Biochemist: The target is the mono-oxygenase ydhR from Alphaproteobacteria.

Target sequence: MILEMVSFERPEGFSDADLLEDARSTVAKWRADPDLIRKHFARAEDGTIAGIYLWPDRAAAERAHDAEWVERFRARTGRTPRFAYFDIFMLIDNTADSVEEFPLD

Starting nanobody, numbered sequentially along the chain: QVQLVESGGGLVQAGDSLTLSCAASGRTDSIYLMGWFRQHPGKEREFVASIRLRDGGTYYADSVKGRFTISRDDVKNMVYLQMNSLKPEDTAVYYCAAEPPGKDGIFYDIEFYWGQGTQVTVSS

Predicted structure:
Amino acid sequence: MILEMVSFERPEGFSDADLLEDARSTVAKWRADPDLIRKHFARAEDGTIAGIYLWPDRAAAERAHDAEWVERFRARTGRTPRFAYFDIFMLIDNTADSVEEFPLD
Amino acid sequence: QVQLVESGGGLVQAGDSLTLSCAASGRTDSIYLMGWFRQHPGKEREFVASIRLRDGGTYYADSVKGRFTISRDDVKNMVYLQMNSLKPEDTAVYYCAAEPPGKDGIFYDIEFYWGQGTQVTVSS
């Protein structure tokens, strides 16, 4: 299981309300994704914007965010997204009353 | 629904200038963004420059900042790429692209309309 963080500077002229409306527009797409386990749309205290994704593996993340996706993102926003990947080896989910462990390779 | 036709490619020498043109036709009243991408031999297409048609905001890839300028002619539905101080590494097929009608968004990703491409070759 992998956590992917995709972060970027706020595009010029986008308010918090604009970000929320844009995120809403993607809900149908993400709910239909067979690989996506969870997504958070987040703003850091310094104003950095992030999508935080939980995927079953790295290949699922890379299918969602391939090189052409990055170039379209640059064209739409003028920003270059940054990617960070974390191999999840344990998950505690009190809402689901669960503890799961995952092999590290 | 939108057709894009590039022109102005060719063979030039390093240090030369060249202007690419893109004519948009069809449902152009619904285009939100137009831009230029390029594809080097054996590589994937990369972003070069874009312009938002509502407010004229422009974006550039770092590799072309200060050398390339994107502009538009609203009357003719034309977008131009002025390429100055051309280098051999600028050799590529250049594609015009347009974002289809819909949402002006950051998170919303949708496939672009693409032109056929025009070859730019910069000899040393």
């Amino acid at each position: 299981m992998i956590l992917e963080m995709v972060s970027f500077e706020r595009p010029e002229g986008f308010s918090d309300a604009d970000l929320l409306e844009d995120a809403r527009s993607t809900v149908a797409k993400w709910r239909a994704d067979p690989d996506l386990i969870r997504k958070h749309f987040a703003r850091a205290e310094d104003g950095t914007i992030a999508g935080i994704y939980l995927w079953p593996d790295r290949a699922a993340a890379e299918r969602a965010h391939d090189a052409e996706w990055v170039e379209r993102f640059r064209a739409r926003t003028g920003r270059t997204p940054r990617f960070a990947y974390f191999d999840i080896f344990m998950l505690i989910d009190n809402t689901a009353d669960s503890v799961e462990e995952f092999p590290l390779d | 629904q939108v057709q894009l036709v590039e022109s102005g490619g060719g063979l030039v020498q390093a240090g030369d200038s060249l202007t690419l043109s893109c004519a948009a036709s069809g449902r152009t009243d619904s285009i939100y963004l137009m831009g230029w991408f390029r594809q080097h031999p054996g590589k994937e297409r990369e972003f070069v420059a874009s312009i938002r048609l509502r407010d004229g905001g422009t974006y550039y890839a770092d590799s072309v900042k200060g050398r390339f300028t994107i502009s538009r002619d609203d009357v003719k539905n034309m977008v131009y790429l002025q390429m100055n101080s051309l280098k051999p590494e600028d050799t590529a097929v250049y594609y015009c692209a347009a974002e289809p009608p819909g949402k002006d968004g950051i998170f919303y990703d949708i496939e672009f309309y693409w032109g056929q491409g025009t070859q730019v070759t910069v000899s040393s």

Structural biologist: All the structures and outcomes here are computed predictions, not measurements.

Biochemist: The first trial makes L33M and I110T in the binder. L33, in CDR1, packs against target A75, while I110, in CDR3, grazes target R72. What happens?

Structural biologist: Predicted binding is about the same, so the parent sequence stays. M33 only brushes A75, and T110 still grazes R72. Both substitutions seem tolerated.

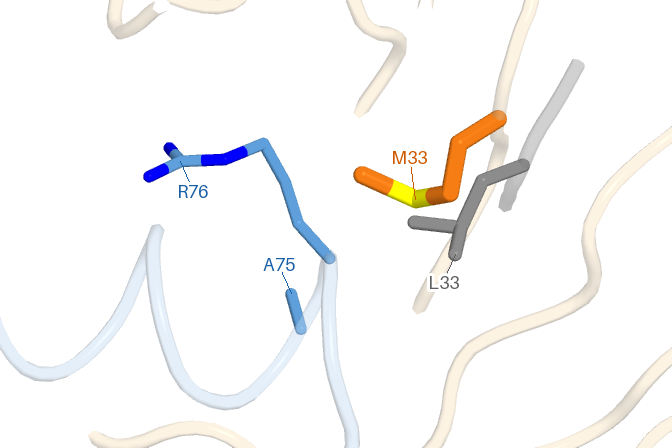
L33M near target A75 and R76, with the old side chain gray, the new one orange and target residues blue. These views use one predicted model apiece and draw its polar contacts as dashes; the text counts only contacts that most of the models share.

Biochemist: What about S50P with I106V? S50, in CDR2, hydrogen-bonds to the backbone of target A75. I106, in CDR3, lies against target F8, P11, F14, L19, F73 and T77.

Structural biologist: The variant ranks far worse, with no reliable pose. Proline lacks serine's hydroxyl and may distort the strand, while valine offers that largely hydrophobic patch less surface. Either could be responsible.

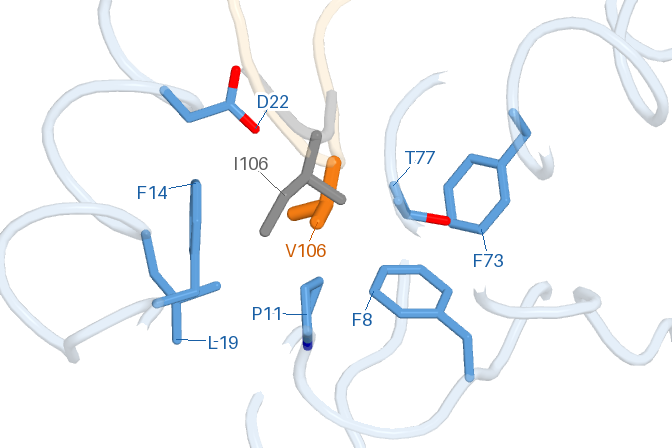
I106V among target F8, F14, L19 and F73.

Biochemist: Next come S50V and Y59Q. S50 bonds to target A75, and Y59, also in CDR2, rests on target R76, T77 and G78.

Structural biologist: This is a much poorer predicted binder, and its placement is uncertain. Valine cannot make serine's hydrogen bond, and glutamine lacks tyrosine's flat ring, so two neighboring supports may go at once.

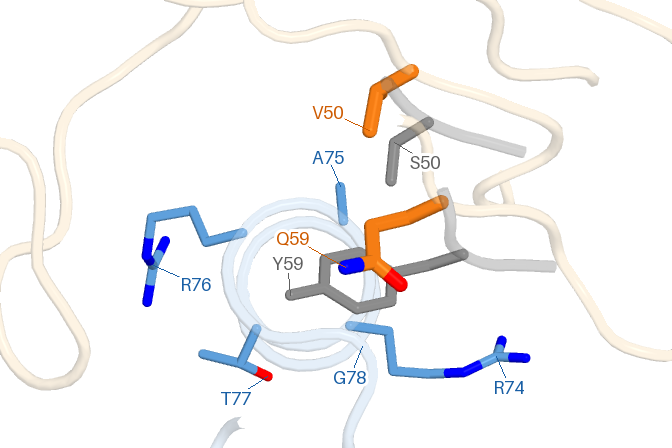
Y59Q and S50V beside target R74 through G78.

Biochemist: And L33G with D109E? L33 covers target A75. D109, in CDR3, touches target W69 and forms salt bridges with R72 and R76.

Structural biologist: That pair comes out far behind in the prediction, without a dependable pose. Glycine removes the side chain over A75. Glutamate keeps the charge, but its extra length may misplace it between the arginines.

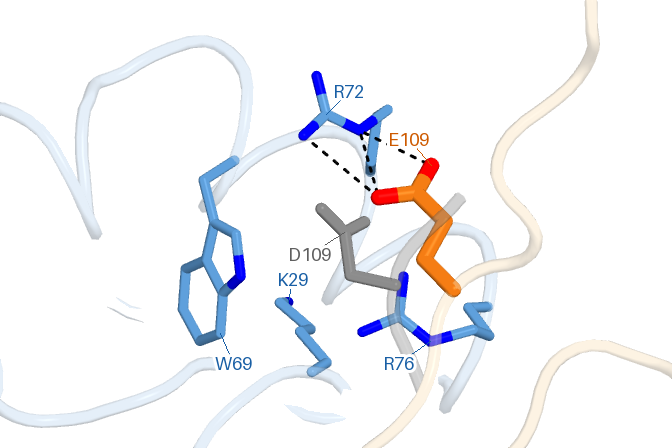
D109E near target W69, R72 and R76.

Biochemist: Suppose L33Y accompanies F107I. L33 meets target A75, while F107, in CDR3, nestles among target F8, L19, D22, A23, F41 and I49.

Structural biologist: Predicted binding is much weaker, and no convincing arrangement emerges. Tyrosine might crowd A75, or isoleucine might fill the pocket poorly. This trial cannot separate the two.

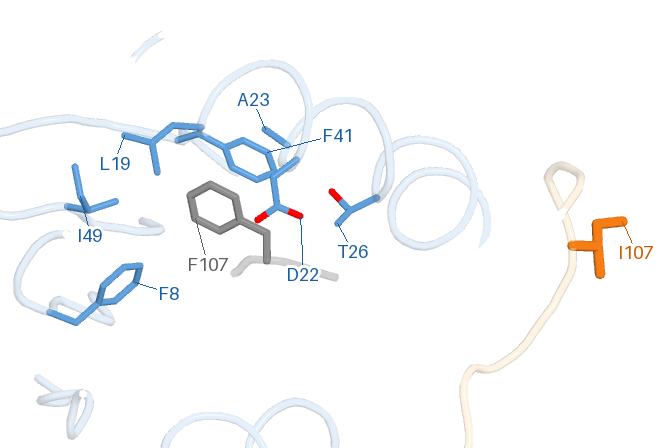
F107I overlaid on the parent pose, among target F8, L19, F41 and I49.

Biochemist: How do R54K and G57F fare? Both positions are in CDR2, and neither residue touches the target consistently.

Structural biologist: Together they are predicted to stabilize the complex, and this becomes the parent sequence. F57 packs against target E12 and G13, while K54 has no steady contact. The ring plausibly extends the interface over this loop, where glycine leaves the target backbone accessible, though neither mutation is tested alone. Binder Y59 also now hydrogen-bonds to the E12 backbone.

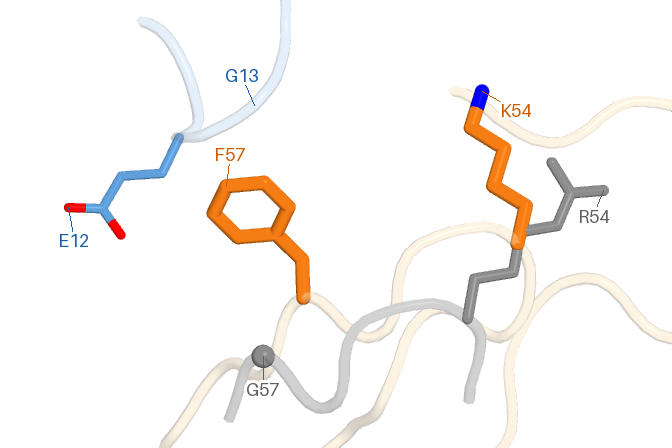
G57F and R54K, with target E12 and G13.

Biochemist: From that parent, what do L33I and F112L do? L33 contacts target A75, and F112, in CDR3, lies on target R72 and A75.

Structural biologist: They rank far worse, leaving no trustworthy pose. Both look conservative, but isoleucine branches nearer the backbone and leucine lacks an aromatic face. The fit around this target helix may depend on shape as well as hydrophobicity.

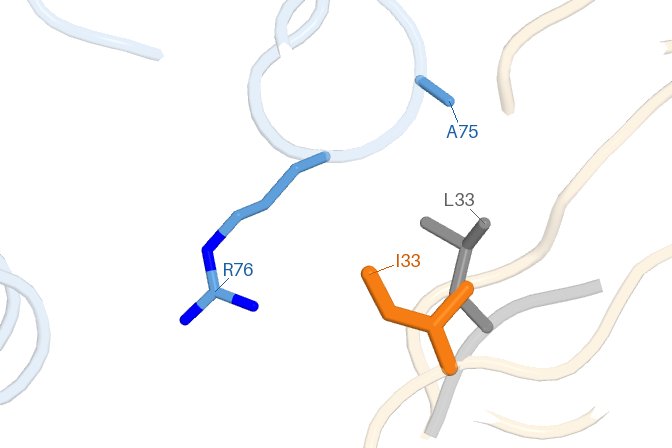
L33I beside target A75 and R76.

Biochemist: Now take K103L and F112R, both in CDR3. K103 leans on target S25, and F112 on target R72 and A75.

Structural biologist: The prediction puts this variant far behind, in a different pose. L103 meets target F14, D22, R76 and T77, but R112 sits near the like charge of R72. Repulsion may contribute, and the leucine's new contacts do not make up the deficit.

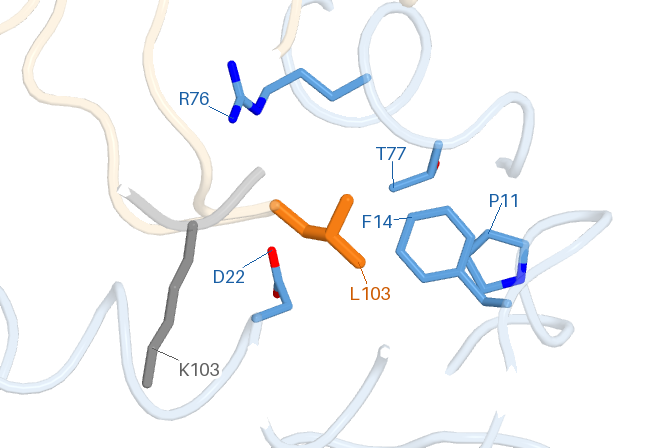
K103L, with the parent overlaid on the variant's pose, near target F14, D22, R76 and T77.

Biochemist: What of D109V with E111Q? D109 pairs with target R72 and R76. E111, also in CDR3, pairs with R72 but lies near target E68, another acid.

Structural biologist: Predicted binding is weaker. V109 just brushes W69 and R72, and Q111 grazes R72. Losing their salt bridges probably outweighs any relief near E68, even though new ones link binder E99 to target R76 and binder D104 to target K29.

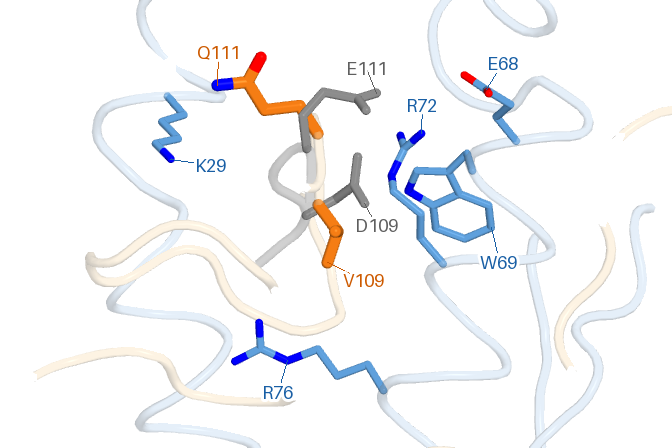
D109V and E111Q near target E68, W69, R72 and R76.

Biochemist: Two earlier mutations now meet, D109E and F112R. The old residues both contact target R72, one by charge and one by packing.

Structural biologist: The combination is predicted to destabilize the complex greatly, and the pose is unresolved. A longer acid and an added positive charge may both suit this arginine-rich surface poorly, though neither is isolated.

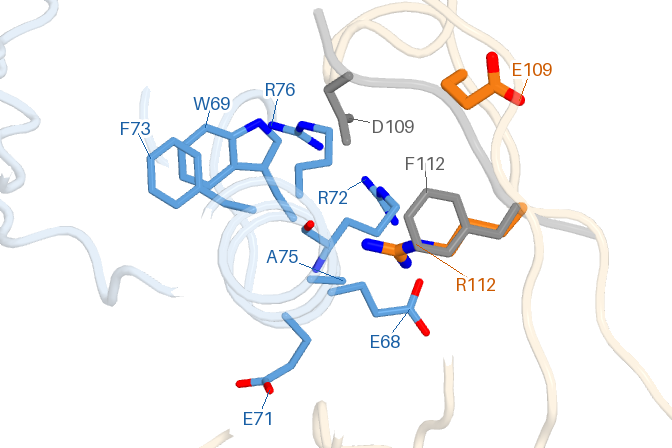
D109E and F112R overlaid on the parent pose, near target W69, R72, A75 and R76.

Biochemist: Then there is Y59Q with G105Q. Y59 bonds to the target's E12 backbone and covers R76 through G78. G105, in CDR3, makes a backbone hydrogen bond to target R76.

Structural biologist: It ranks far worse, with no credible placement. Position 59 again loses its ring, and replacing glycine could restrict the turn of CDR3.

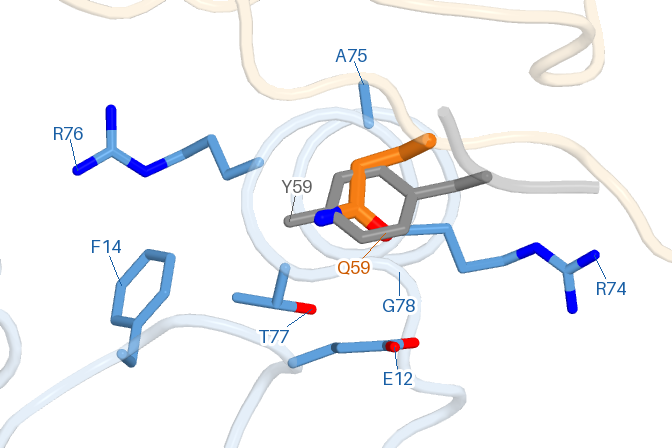
Y59Q near target E12, R76, T77 and G78.

Biochemist: What if those same residues, with the same contacts, change by Y59F and G105P?

Structural biologist: The result is a poorer predicted binder. F59 keeps the packing on target R76 through G78, but without a hydroxyl it loses the E12 bond. P105 retains the backbone bond to R76, while binder I106 loses its own and binder E111 loses its bridge to target R72. The missing hydroxyl or a stiffer loop could explain the drop.

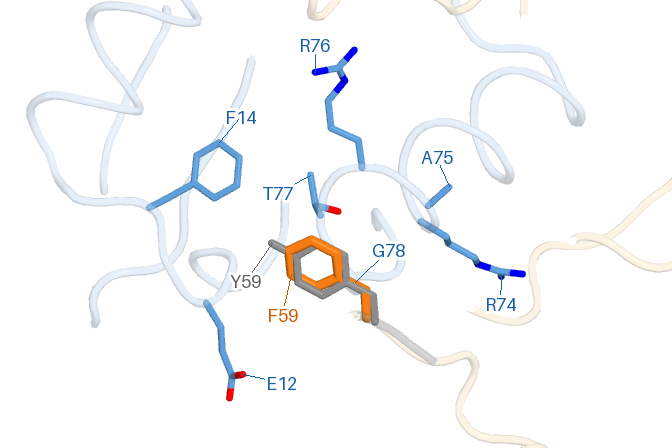
Y59F near target E12, R76, T77 and G78.

Biochemist: How about Y108H and D109T? Y108, in CDR3, touches target T26 and bonds through its backbone to R76. D109 bridges target R72 and R76.

Structural biologist: They come out behind in the prediction. H108 moves against target K29 and W30, while T109 only skims W69 and R72. As with valine, a neutral residue at 109 forfeits the salt bridges, a likely cost, and several CDR3 backbone bonds disappear too.

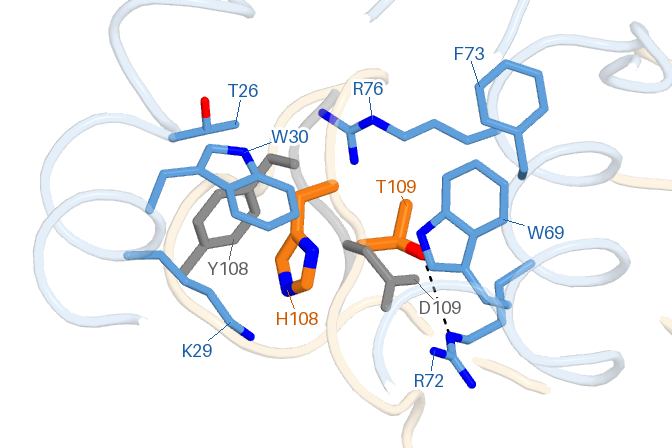
Y108H and D109T near target K29, W30, R72 and R76.

Biochemist: Consider Y59H with F112P. Y59 spans target E12 and R76 through G78, and F112 rests on target R72 and A75.

Structural biologist: This one ranks worse. H59 instead hydrogen-bonds to target E71 and packs on R74 and A75, while P112 keeps only R72. Binder framework residues F37 and F47 lose contacts with E71, suggesting a shift along the helix into a less favorable fit.

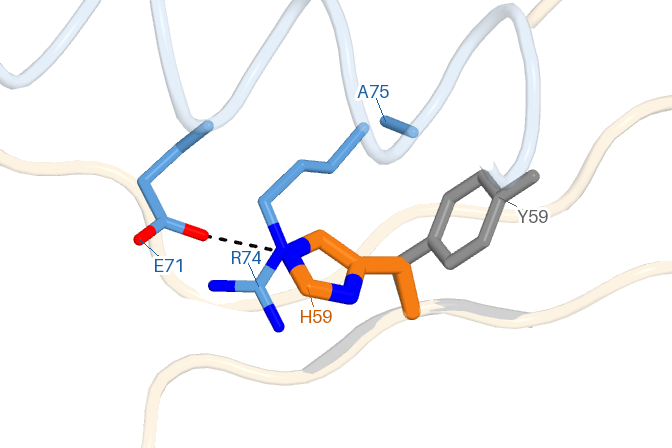
Y59H, with the parent overlaid on the variant's pose, beside target E71, R74 and A75.

Biochemist: And L33D with Y59M? L33 sits on target A75, and Y59 on the stretch just after it.

Structural biologist: Predicted binding is far weaker, with no well-defined pose. Aspartate brings a charge toward alanine's methyl group, and methionine offers neither ring nor hydroxyl. Either could undermine the fit.

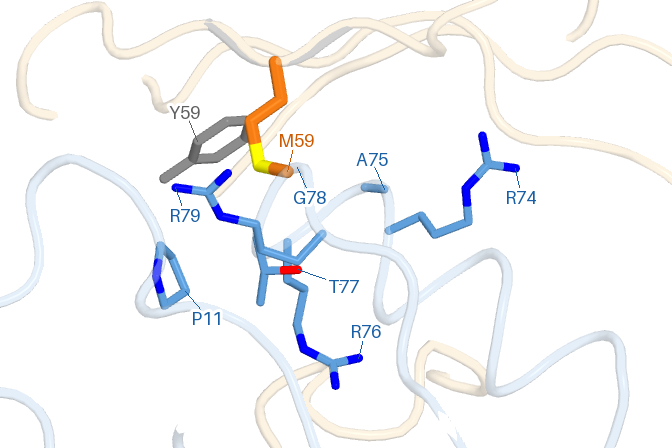
Y59M overlaid on the parent pose, near target R76, T77 and G78.

Biochemist: What follows from F107V and I110S? F107 fills the pocket lined by target F8, L19, F41 and I49, whereas I110 merely grazes target R72.

Structural biologist: The variant is a better predicted binder and becomes the parent sequence. V107 leaves the pocket and just brushes target S25, and S110 still grazes R72. Binder I106 also leaves target F8, while salt bridges form from binder K54 to target D18 and binder E99 to target R76. A rearranged CDR3 may allow a better overall fit. Since phenylalanine proves dispensable here, the earlier F107I result cannot simply be blamed on an emptier pocket.

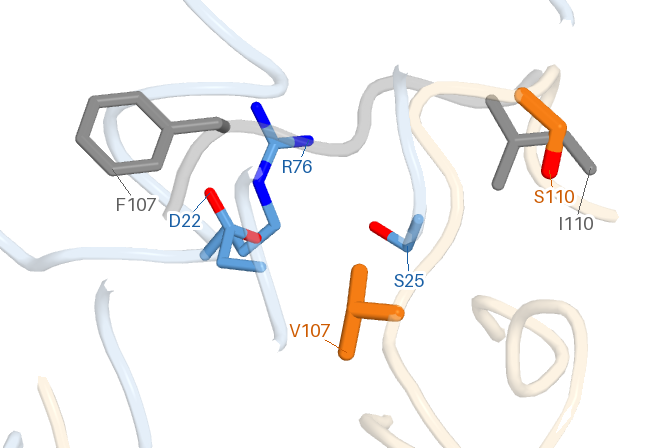
F107V and I110S, with the parent overlaid on the variant's pose, near target D22, S25 and R76.

Biochemist: On that parent, what about R52Q and Y108L? R52, in CDR2, bonds to the target's G13 backbone and packs against F14. Y108 now rests on target S25.

Structural biologist: They fall far behind in the prediction. Q52 bonds to the target's R76 backbone instead, and L108 makes no lasting contact. Binder K54 loses its bridge to target D18, which binder D55, a like charge, now approaches. Arginine's reach may help position CDR2, though losing the tyrosine could matter too.

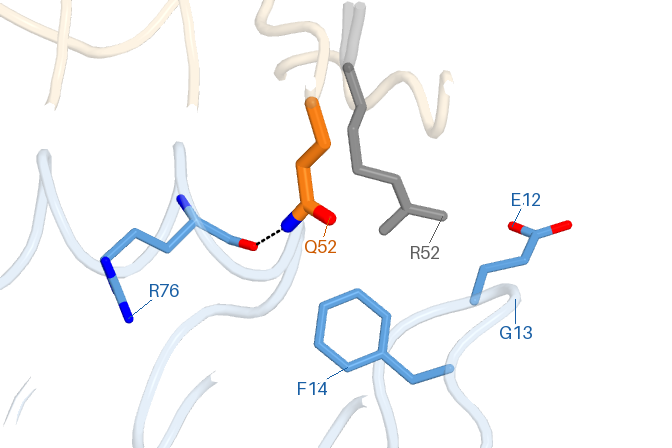
R52Q near target G13, F14 and R76.

Biochemist: What do P100L and I106L bring? Both are in CDR3, where P100 has no steady target contact and I106 now only skims target S25.

Structural biologist: Predicted binding is stronger, and both are kept. Neither leucine touches the target consistently, so direct contacts do not explain it. Elsewhere, binder L33 gains target R76, F37 gains R72 and Y108 gains R24, while E99 loses its salt bridge to R76. Removing proline may let the loop settle differently, but that is conjecture.

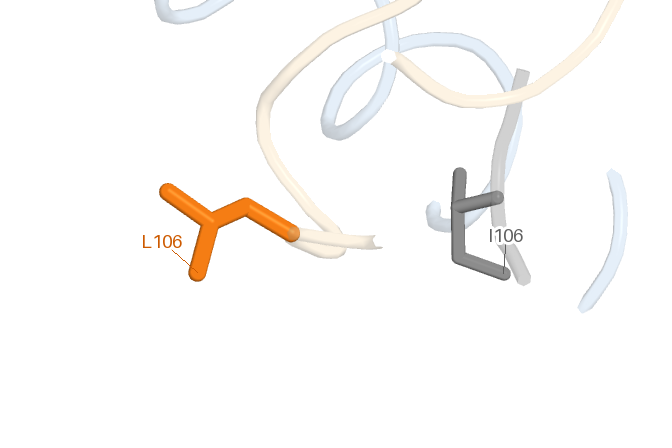
I106L, with the parent overlaid on the variant's pose and no target residue close enough to draw.

Biochemist: Which design is best overall?

Structural biologist: That last one, carrying R54K, G57F, P100L, I106L, F107V and I110S. It ranks far better than the start, with a confidently predicted interface.

Its sequence is: QVQLVESGGGLVQAGDSLTLSCAASGRTDSIYLMGWFRQHPGKEREFVASIRLKDGFTYYADSVKGRFTISRDDVKNMVYLQMNSLKPEDTAVYYCAAELPGKDGLVYDSEFYWGQGTQVTVSS

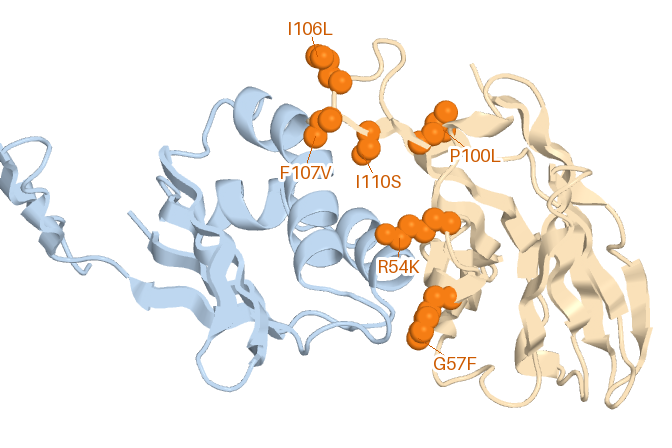
The whole final complex, with the target pale blue, the binder pale orange and side chains that differ from the start as orange spheres.

Biochemist: So what does this target want from a binder?

Structural biologist: The predictions favor close packing on the target's E71 to G78 stretch, centered on A75. The binder supplies leucine at 33, phenylalanines at 37, 47 and 112, a small hydrogen-bonding serine at 50, and tyrosine at 59, whose hydroxyl can reach the target's E12 backbone. Against the target's E12 to F14 loop, they favor an aromatic at 57 and arginine at 52, with lysine at 54 pairing with target D18 and E21.

CDR3 ends up along target R24 to A28. There, binder V107 and Y108 pack on R24, S110 hydrogen-bonds to S25, and D109, formerly paired with arginines, rests on A28. Filling the hydrophobic pocket appears optional.

The predictions disfavor replacing binder S50, Y59, D109 or F112, especially with a positive charge near target R72, and at 33 only methionine appears tolerated. Because all mutations come in pairs, these preferences are inferences from the combinations tried.